The starting design was an antibody Fv modelled against a bacterial secondary thiamine-phosphate synthase enzyme, lying across a patch of strands and neighbouring loops.

Target: MKSILSRQGIETARDSEVIDITDVVKSVVAESGVQDGVVYVTTMHTTTGIMVNEGLTDVEDDILSMLERVSPEIGDYRHQRFLPSDGQMAVNSISHQRSHLTGIQVVFPIVNGSMVMGGRQTIYFAEFDGPLYREYVVHILGV

Starting design: VH: EVQLQESGPSLVKPSQTLSLTCSVTGDSVTSSMWSWIRKFPGNKLEYMGYIRGKDKTFYHPSLKSRISITRDTSKNQYYLQLNSVTTEDTATYYCARGFNDYWGQGTSVTVSS VL: DIVLTQSPATLSVTPGDSVSLSCRASQSVDHLLHWYQQKSHESPRLLIKYASERMSGIPSRFSGSGSGTDFTLSINSVETEDFGMYFCQQSYTDPYTFGGGTKLEIK

The predicted pose of the binder on its target:
């Protein structure tokens, strides 16, 4: 039974975006040598998400537009304050809401050394409060 | 290619406000992170602060009572304002993008009577 | 604030020598330590990010290593264009801080 954890750093470029991390996850699985098991892909931040969807730009834009409609940029949120101790404004309630709606983790089976994925599935790291240096983990359990 | 260029006065009197502009080409100031960094005589570097995302700012704690970083998306510029300057604010000021992979050429500012 | 201590302050070498520059953090900065070169009358140039990741266009004679509190920038076979100042910088926690620098000069 192997347990392999790989930390992945990512520099995001915009305040909101989704980044295709599928090939990185596949590479970690391939390098692990695990033939049968599972891979967990988990963000380490409360203002980001991990999601799976179709790898098309128009779908990506529609998802981000949906999140704007549900958790709009302009609203009366309790999480809106300046934090003097770190010199930052706490004006990111929508980022936490979008993270909550998106979720922080996806899971895929590994069979015969390969991830079991549908043909239209793309794994995304979703940024909702960028740009920032972010981390996610790829955790593999199996034989 | 991303290019950054600082502009502003080279001489400022004590107690006045230092105002600098960074003009950006090759990228939009509405994306990425935009920083101000200064180098004192004697080769000491100080990270002054940044603006990112939806006008989120960070300021060095020693400066936060005097500093403001803002941007103008229509001009593709961002700005440093440093109030109540003293001779200890004499330095070369740099603007920088993102995770400091692109820098302006720097502008020398002297604070003197 | 995290203090970064660079040593030596000055390093005098002949082109062709191999050198190591040290950066020590007052507390762990994990791998979020970056190296810059600044030549006279130029802006700083990012050489290495995240302790060991060489930036595009930086010669392979530059390499970085370390994690936690102790970091090293290595230059294998120094060339005449390498002389100047070298700074480390941490981005682990605000405020981001720079080391005091190491001057690499011709012997």
């Amino acid at each position: 039974m192997k347990s392999i954890l790989s930390r992945q750093g990512i520099e995001t470029a915009r305040d909101s975006e989704v980044i295709d991390i599928t090939d990185v996850v596949k590479s970690v699985v391939a390098e692990s040598g695990v033939q049968d098991g599972v891979v967990y892909v988990t963000t380490m931040h409360t203002t980001t998400g991990i999601m799976v969807n179709e790898g098309l730009t128009d779908v990506e834009d529609d998802i981000l537009s949906m999140l704007e409609r549900v958790s709009p940029e302009i609203g009366d949120y309790r999480h809106q304050r300046f934090l003097p101790s770190d010199g930052q404004m706490a004006v990111n309630s929508i980022s936490h809401q979008r993270s909550h709606l998106t979720g922080i983790q996806v899971v895929f089976p590994i069979v015969n050394g390969s991830m079991v994925m549908g043909g239209r599935q793309t794994i995304y790291f979703a940024e909702f409060d960028g740009p920032l240096y972010r981390e996610y983990v790829v955790h593999i359990l199996g034989v | 290619e991303v290019q950054l260029q600082e502009s502003g006065p080279s001489l400022v009197k004590p107690s006045q406000t230092l105002s600098l502009t960074c003009s950006v080409t090759g990228d939009s100031v509405t994306s990425s992170m935009w920083s101000w960094i200064r180098k004192f005589p004697g080769n000491k570097l100080e990270y002054m602060g940044y603006i990112r995302g939806k006008d989120k700012t960070f300021y060095h704690p020693s400066l936060k009572s005097r500093i403001s970083i803002t941007r103008d998306t229509s001009k593709n510029q961002y700005y440093l304002q440093l109030n109540s300057v003293t001779t200890e604010d004499t330095a070369t000021y740099y603007c920088a993008r993102g995770f400091n992979d692109y820098w302006g050429q720097g502008t020398s500012v002297t604070v003197s009577s | 604030d995290i203090v970064l201590t660079q040593s030596p302050a000055t390093l005098s070498v002949t082109p062709g020598d191999s050198v190591s520059l040290s950066c020590r953090a007052s507390q762990s900065v994990d791998h979020l330590l970056h190296w810059y070169q600044q030549k006279s009358h130029e802006s700083p140039r990012l050489l290495i990010k995240y302790a060991s990741e060489r930036m595009s266009g930086i010669p392979s004679r530059f390499s970085g290593s370390g994690s936690g509190t102790d970091f090293t920038l290595s230059i294998n076979s120094v060339e005449t264009e390498d002389f100047g100042m070298y700074f480390c910088q941490q981005s682990y926690t605000d405020p981001y801080t720079f080391g005091g620098g190491t001057k690499l000069e011709i012997k």

All structures and outcomes here were predicted by computation, and none was measured. Binder residues are marked HC (heavy chain) or LC (light chain) and numbered sequentially along each chain. Unmarked residues belong to the target.

HC R52, HC K54 and HC K56 faced the acidic loop residues D129 and D15. HC F99, LC L32 and LC Y50 gathered around Y133 on the strands, while LC K49 paired with E11. This design served as the reference until another improved on it.

The first design combined HC S31D + HC R52K + LC L32V. The serine had grazed A13 and R14, and the leucine had packed on Y133. The arginine had bound D129 through a salt bridge and a backbone hydrogen bond while resting on P131 and L132. Predicted binding was much weaker. No reliable pose emerged, and the loss could not be assigned to one mutation.

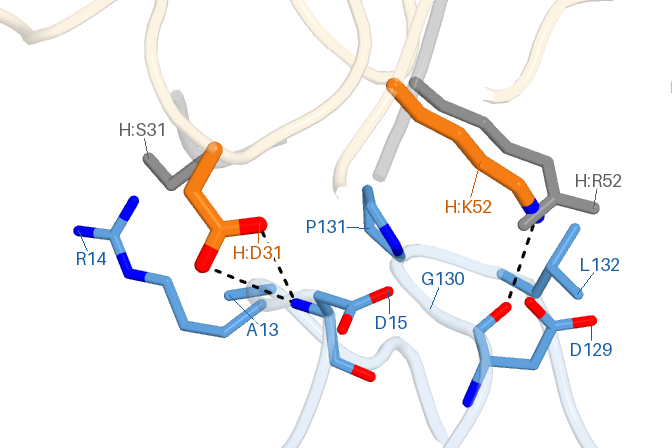
HC R52K and HC S31D near D129 and R14, with old side chains gray, new ones orange and target residues blue. Here and below, any dashes link polar atoms that lie close in one sampled model; the discussion ignores those that don't recur across predictions.

Next came HC F99L + LC H31S + LC L32H. The phenylalanine, in CDR-H3, had packed on E11, L132 and Y133, and both CDR-L1 residues had also met Y133, the histidine through a hydrogen bond. This design was predicted to bind far more weakly and had no settled pose. Changing so much around Y133 may have undone its packing.

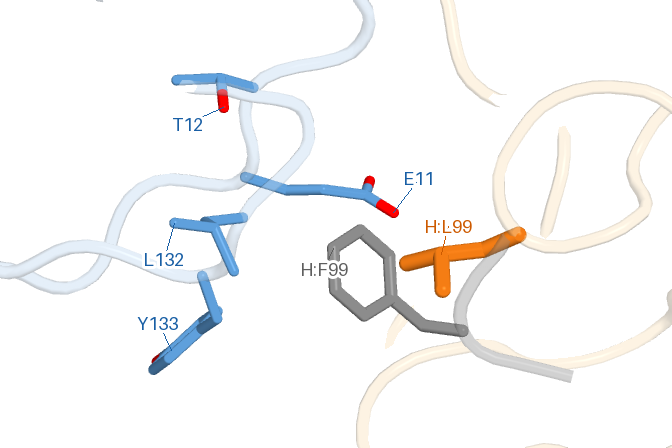
HC F99L with E11, T12, L132 and Y133.

LC D30N + LC Y50W altered an aspartate that paired with R7 but lay near the like-charged E135, and a CDR-L2 tyrosine that hydrogen-bonded to E11 and packed on E11 and Y133. Predicted binding weakened sharply, leaving no dependable contacts to interpret.

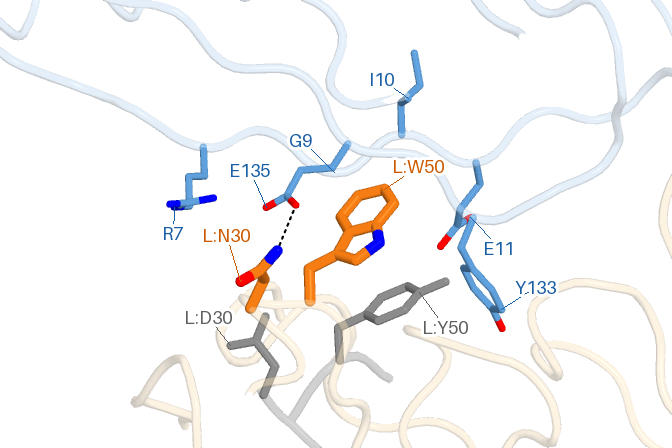
LC Y50W and LC D30N with R7, E11, Y133 and E135.

LC Y50W was then tried alone, placing a larger ring where tyrosine had met E11 and Y133. Predicted binding was again much weaker, with an uncertain pose. This mutation could therefore account for the preceding loss, and the starting interface apparently did not accommodate it unaided.

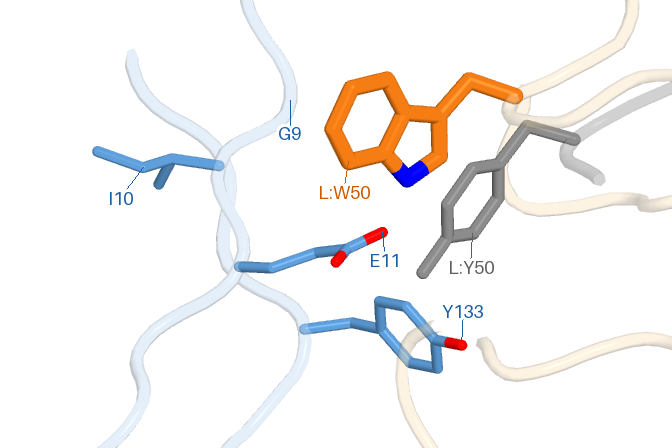
LC Y50W beside G9, I10, E11 and Y133.

HC K54Q + LC Y50R replaced the same tyrosine and neutralized a CDR-H2 lysine that had packed on D15 and E73 and formed a salt bridge with D15. The result was far weaker predicted binding. The complex could not be placed with confidence, and losing either the charge pair or the aromatic packing might have been responsible.

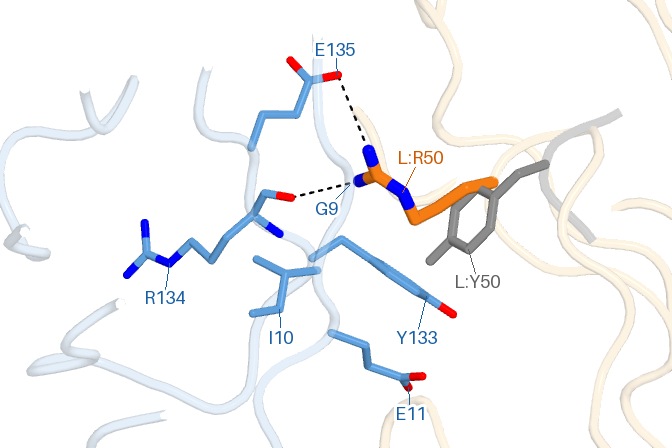
LC Y50R near E11, Y133 and E135.

On its own, LC D30N removed the charge lying between R7 and E135. Predicted binding was essentially unchanged, and the reference stayed. The asparagine made no lasting contact, so the R7 salt bridge seemed dispensable, its loss perhaps offset by less repulsion from E135.

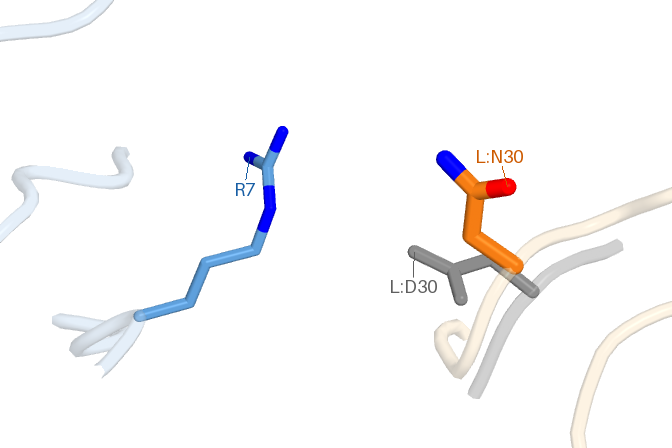
LC D30N next to R7.

HC G53F + LC L32Q put a bulky ring in place of a CDR-H2 glycine that skimmed D15, G130 and P131, and a polar group in place of the leucine on Y133. Binding was predicted to be much weaker, and the pose was unresolved. Crowding at the loop or poorer packing on Y133 were both plausible causes.

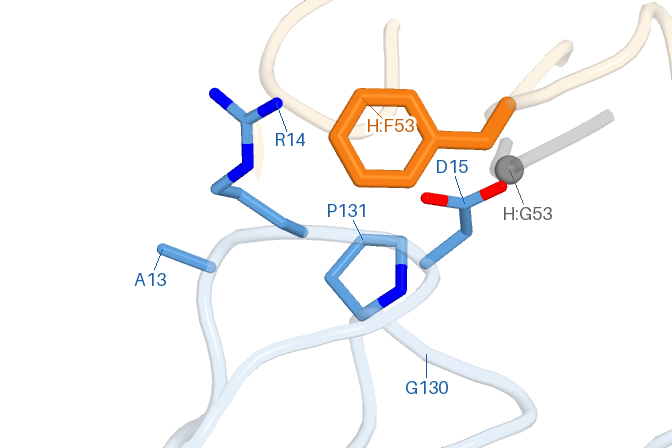
HC G53F near D15, G130 and P131.

In HC F99L + LC E53T, the ring against E11, L132 and Y133 was exchanged along with a glutamate that had no steady contact. Predicted binding came out far weaker, without a trustworthy pose. The lost ring was the likelier cause, although it was not isolated here.

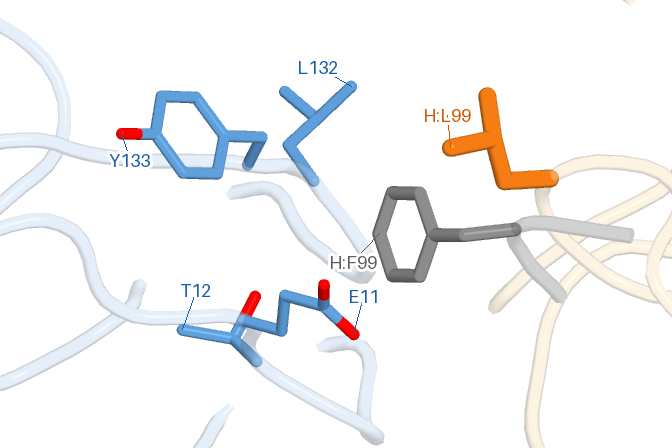
HC F99L facing E11, L132 and Y133.

HC G53N + HC Y59H + LC L32Y changed the glycine near P131, a tyrosine that brushed G87, and the leucine on Y133. Much weaker binding was predicted. With no credible pose, the three effects could not be separated.

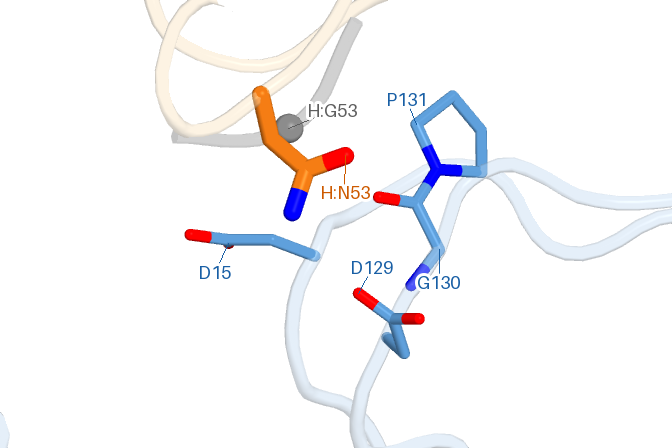
HC G53N beside D15, D129, G130 and P131.

HC R52K by itself kept the positive charge of the arginine that held D129 and lay on P131 and L132. Predicted binding was far weaker, and no firm pose was found. Charge alone seemed insufficient: arginine's flat guanidinium group can engage a carboxylate and a backbone carbonyl together, which lysine does less readily.

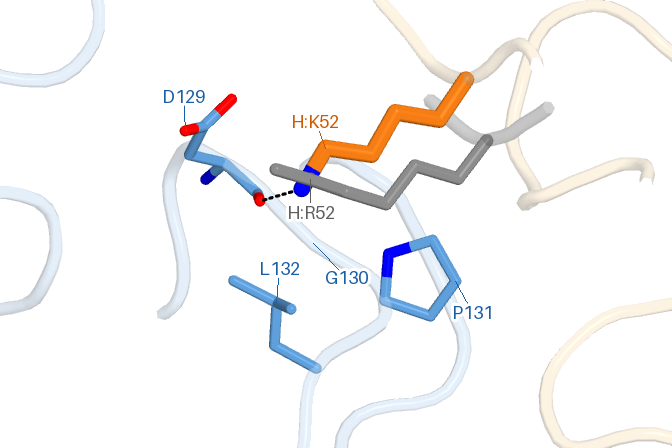
HC R52K against D129, G130, P131 and L132.

HC F99R + LC Y50R put positive charges in place of two rings that had packed on E11 and Y133. The design showed much weaker predicted binding and no reliable placement. Any attraction to E11 probably failed to make up for the lost aromatic surface.

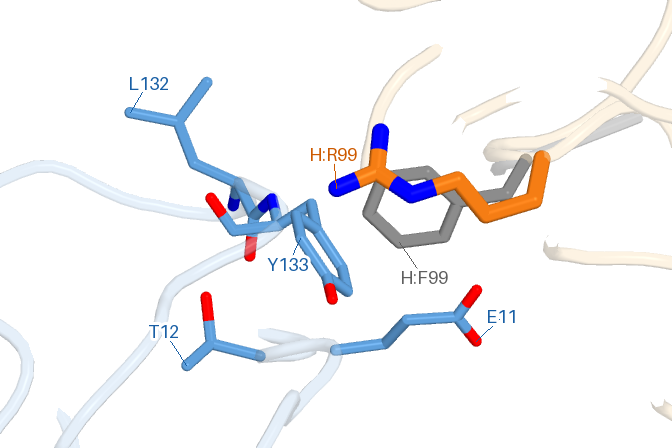
HC F99R overlaid on the reference pose, with E11, L132 and Y133.

HC F99M offered a flexible hydrophobic chain where the ring had met E11, L132 and Y133. Predicted binding became far weaker, and the pose was indeterminate. This single mutation suggested that the site needed phenylalanine's flat, rigid shape, consistent with the losses in designs carrying leucine or arginine there.

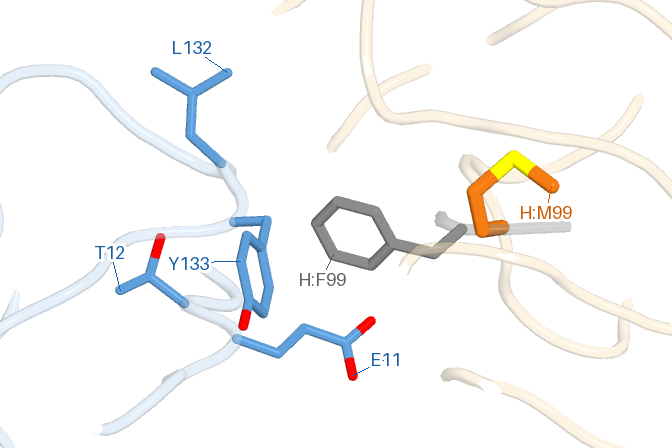
HC F99M among E11, T12, L132 and Y133.

HC G53P + LC Y50W changed the glycine that skimmed D15, G130 and P131 and the tyrosine on E11 and Y133. Predicted binding was stronger, and this design became the reference. The proline packed on D15 and P131. The tryptophan kept the tyrosine's contacts, including a hydrogen bond to E11, and extended to G9 and I10. HC M33 gained packing on P131 and L132 and HC K56 gained a salt bridge with D15, while HC S32 lost its backbone hydrogen bond with A13.

Since LC Y50W alone had been harmful, the proline made the difference in that background, perhaps by stiffening CDR-H2 and seating the Fv so that the larger ring fitted. Proline was not tested alone, so the tryptophan's own contribution remained unknown.

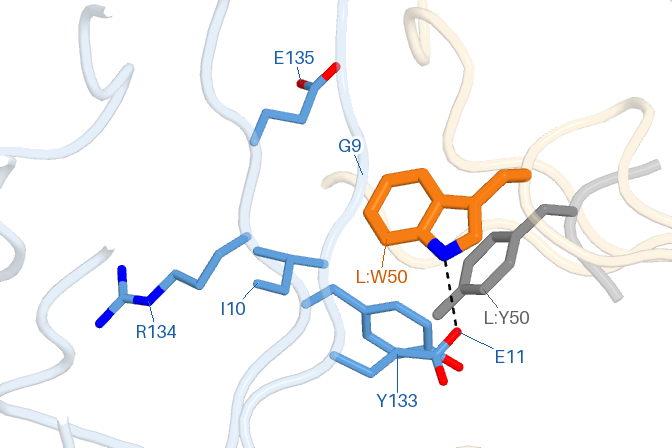
LC Y50W alongside G9, I10, E11 and Y133.

HC S31E + LC L32Y + LC Y92R followed. In the reference, the serine grazed A13 and R14, the leucine packed on Y133 and E135, and the CDR-L3 tyrosine had no steady contact. Stronger binding was predicted, and all three mutations were carried forward. HC E31 formed a salt bridge with R14, and LC Y32 kept the packing while adding a hydrogen bond to E135. LC R92 made no stable contact. Elsewhere, HC F58 came to rest on Q88 and LC H31 on R7.

The new polar contacts were plausible sources of the gain, but neither was isolated. LC L32Y had also appeared in a much weaker design, so its value may have depended on its companions.

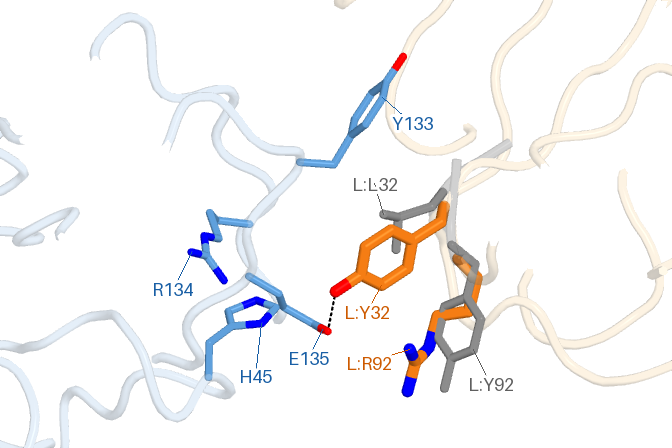
LC L32Y and LC Y92R near H45, Y133, R134 and E135.

LC D30N was revisited in this reference, where the aspartate lay near E135 and no longer paired with R7. Predicted binding stayed about level, and the mutation was not kept. The asparagine only brushed R7 and E135, suggesting that the nearby like charge had cost little.

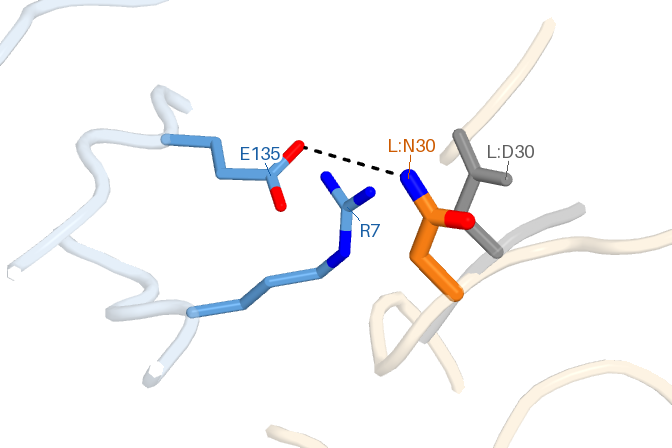
LC D30N with R7 and E135.

HC S32G removed a CDR-H1 side chain from a position that lightly touched A13 and P131. Predicted binding grew stronger, making this the reference. The glycine touched the same residues just as lightly, so the contacts did not explain the gain. Extra backbone freedom may have helped the loop settle.

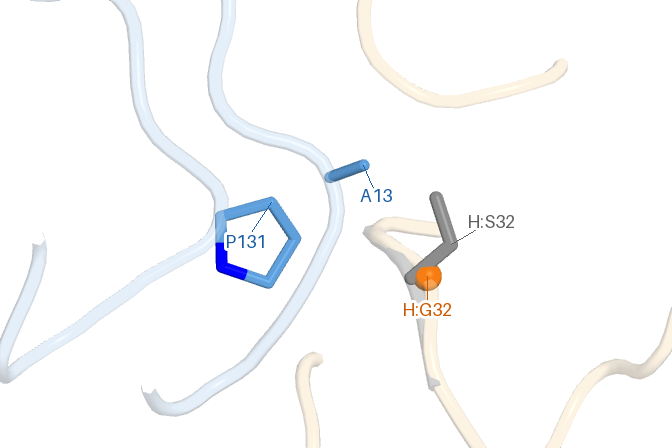
HC S32G near A13 and P131.

HC T57Y + HC G98Y added rings at CDR-H2 and CDR-H3 positions that had no steady target contact. Predicted binding was weaker, and the reference was retained. The pose shifted, with HC Y57 packing on G87, Q88 and M89 and forming a backbone hydrogen bond with M89, while HC Y98 found no steady partner. HC K56 also reached M89, and HC E31 gained contacts with R14 and the D15 backbone. However, HC M33 left P131 and L132, and HC R52 left P131. The added contacts probably did not repay that lost packing, though which mutation drove the shift was unclear.

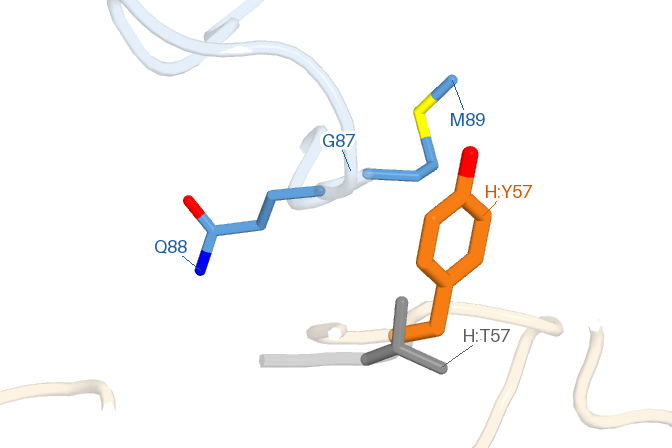
HC T57Y beside G87, Q88 and M89.

The best design overall carried HC S31E + HC S32G + HC G53P + LC L32Y + LC Y50W + LC Y92R. Its predicted binding was far stronger than the starting design's, and its interface was modelled with confidence.

Final design: VH: EVQLQESGPSLVKPSQTLSLTCSVTGDSVTEGMWSWIRKFPGNKLEYMGYIRPKDKTFYHPSLKSRISITRDTSKNQYYLQLNSVTTEDTATYYCARGFNDYWGQGTSVTVSS VL: DIVLTQSPATLSVTPGDSVSLSCRASQSVDHYLHWYQQKSHESPRLLIKWASERMSGIPSRFSGSGSGTDFTLSINSVETEDFGMYFCQQSRTDPYTFGGGTKLEIK

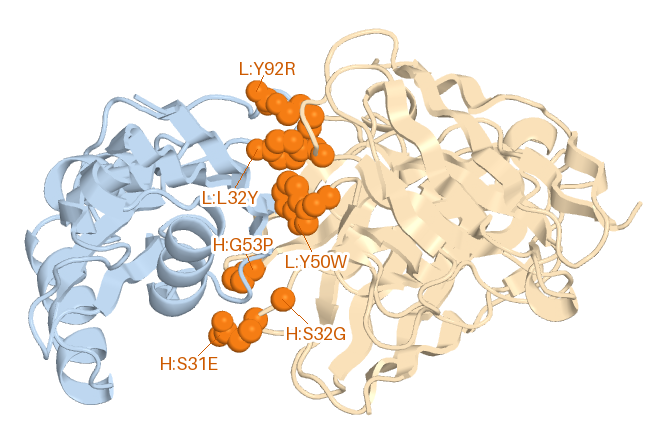
The final complex, with the target pale blue, the binder pale orange and side chains differing from the start as orange spheres.

On the target's loops, the predictions favored arginine at HC 52 to hold D129, with HC M33 and a compact, rigid HC P53 packing around P131. HC K54 and HC K56 supplied positive charge for D15, E73 and D129, and HC 32 did better as glycine. On the strands, the predictions favored aromatic packing around Y133, with phenylalanine at HC 99 and rings able to donate hydrogen bonds at LC 50 (toward E11) and LC 32 (toward E135). LC K49 complemented E11. Tryptophan at LC 50 was favored only alongside HC P53.

The charge at LC 30 mattered little. Support for HC E31 and LC R92 was thin, as neither was tested alone or featured among the final contacts. The predictions argued against lysine at HC 52, non-aromatic residues at HC 99, and added bulk that reached for G87 to M89 at the expense of packing on P131 and L132.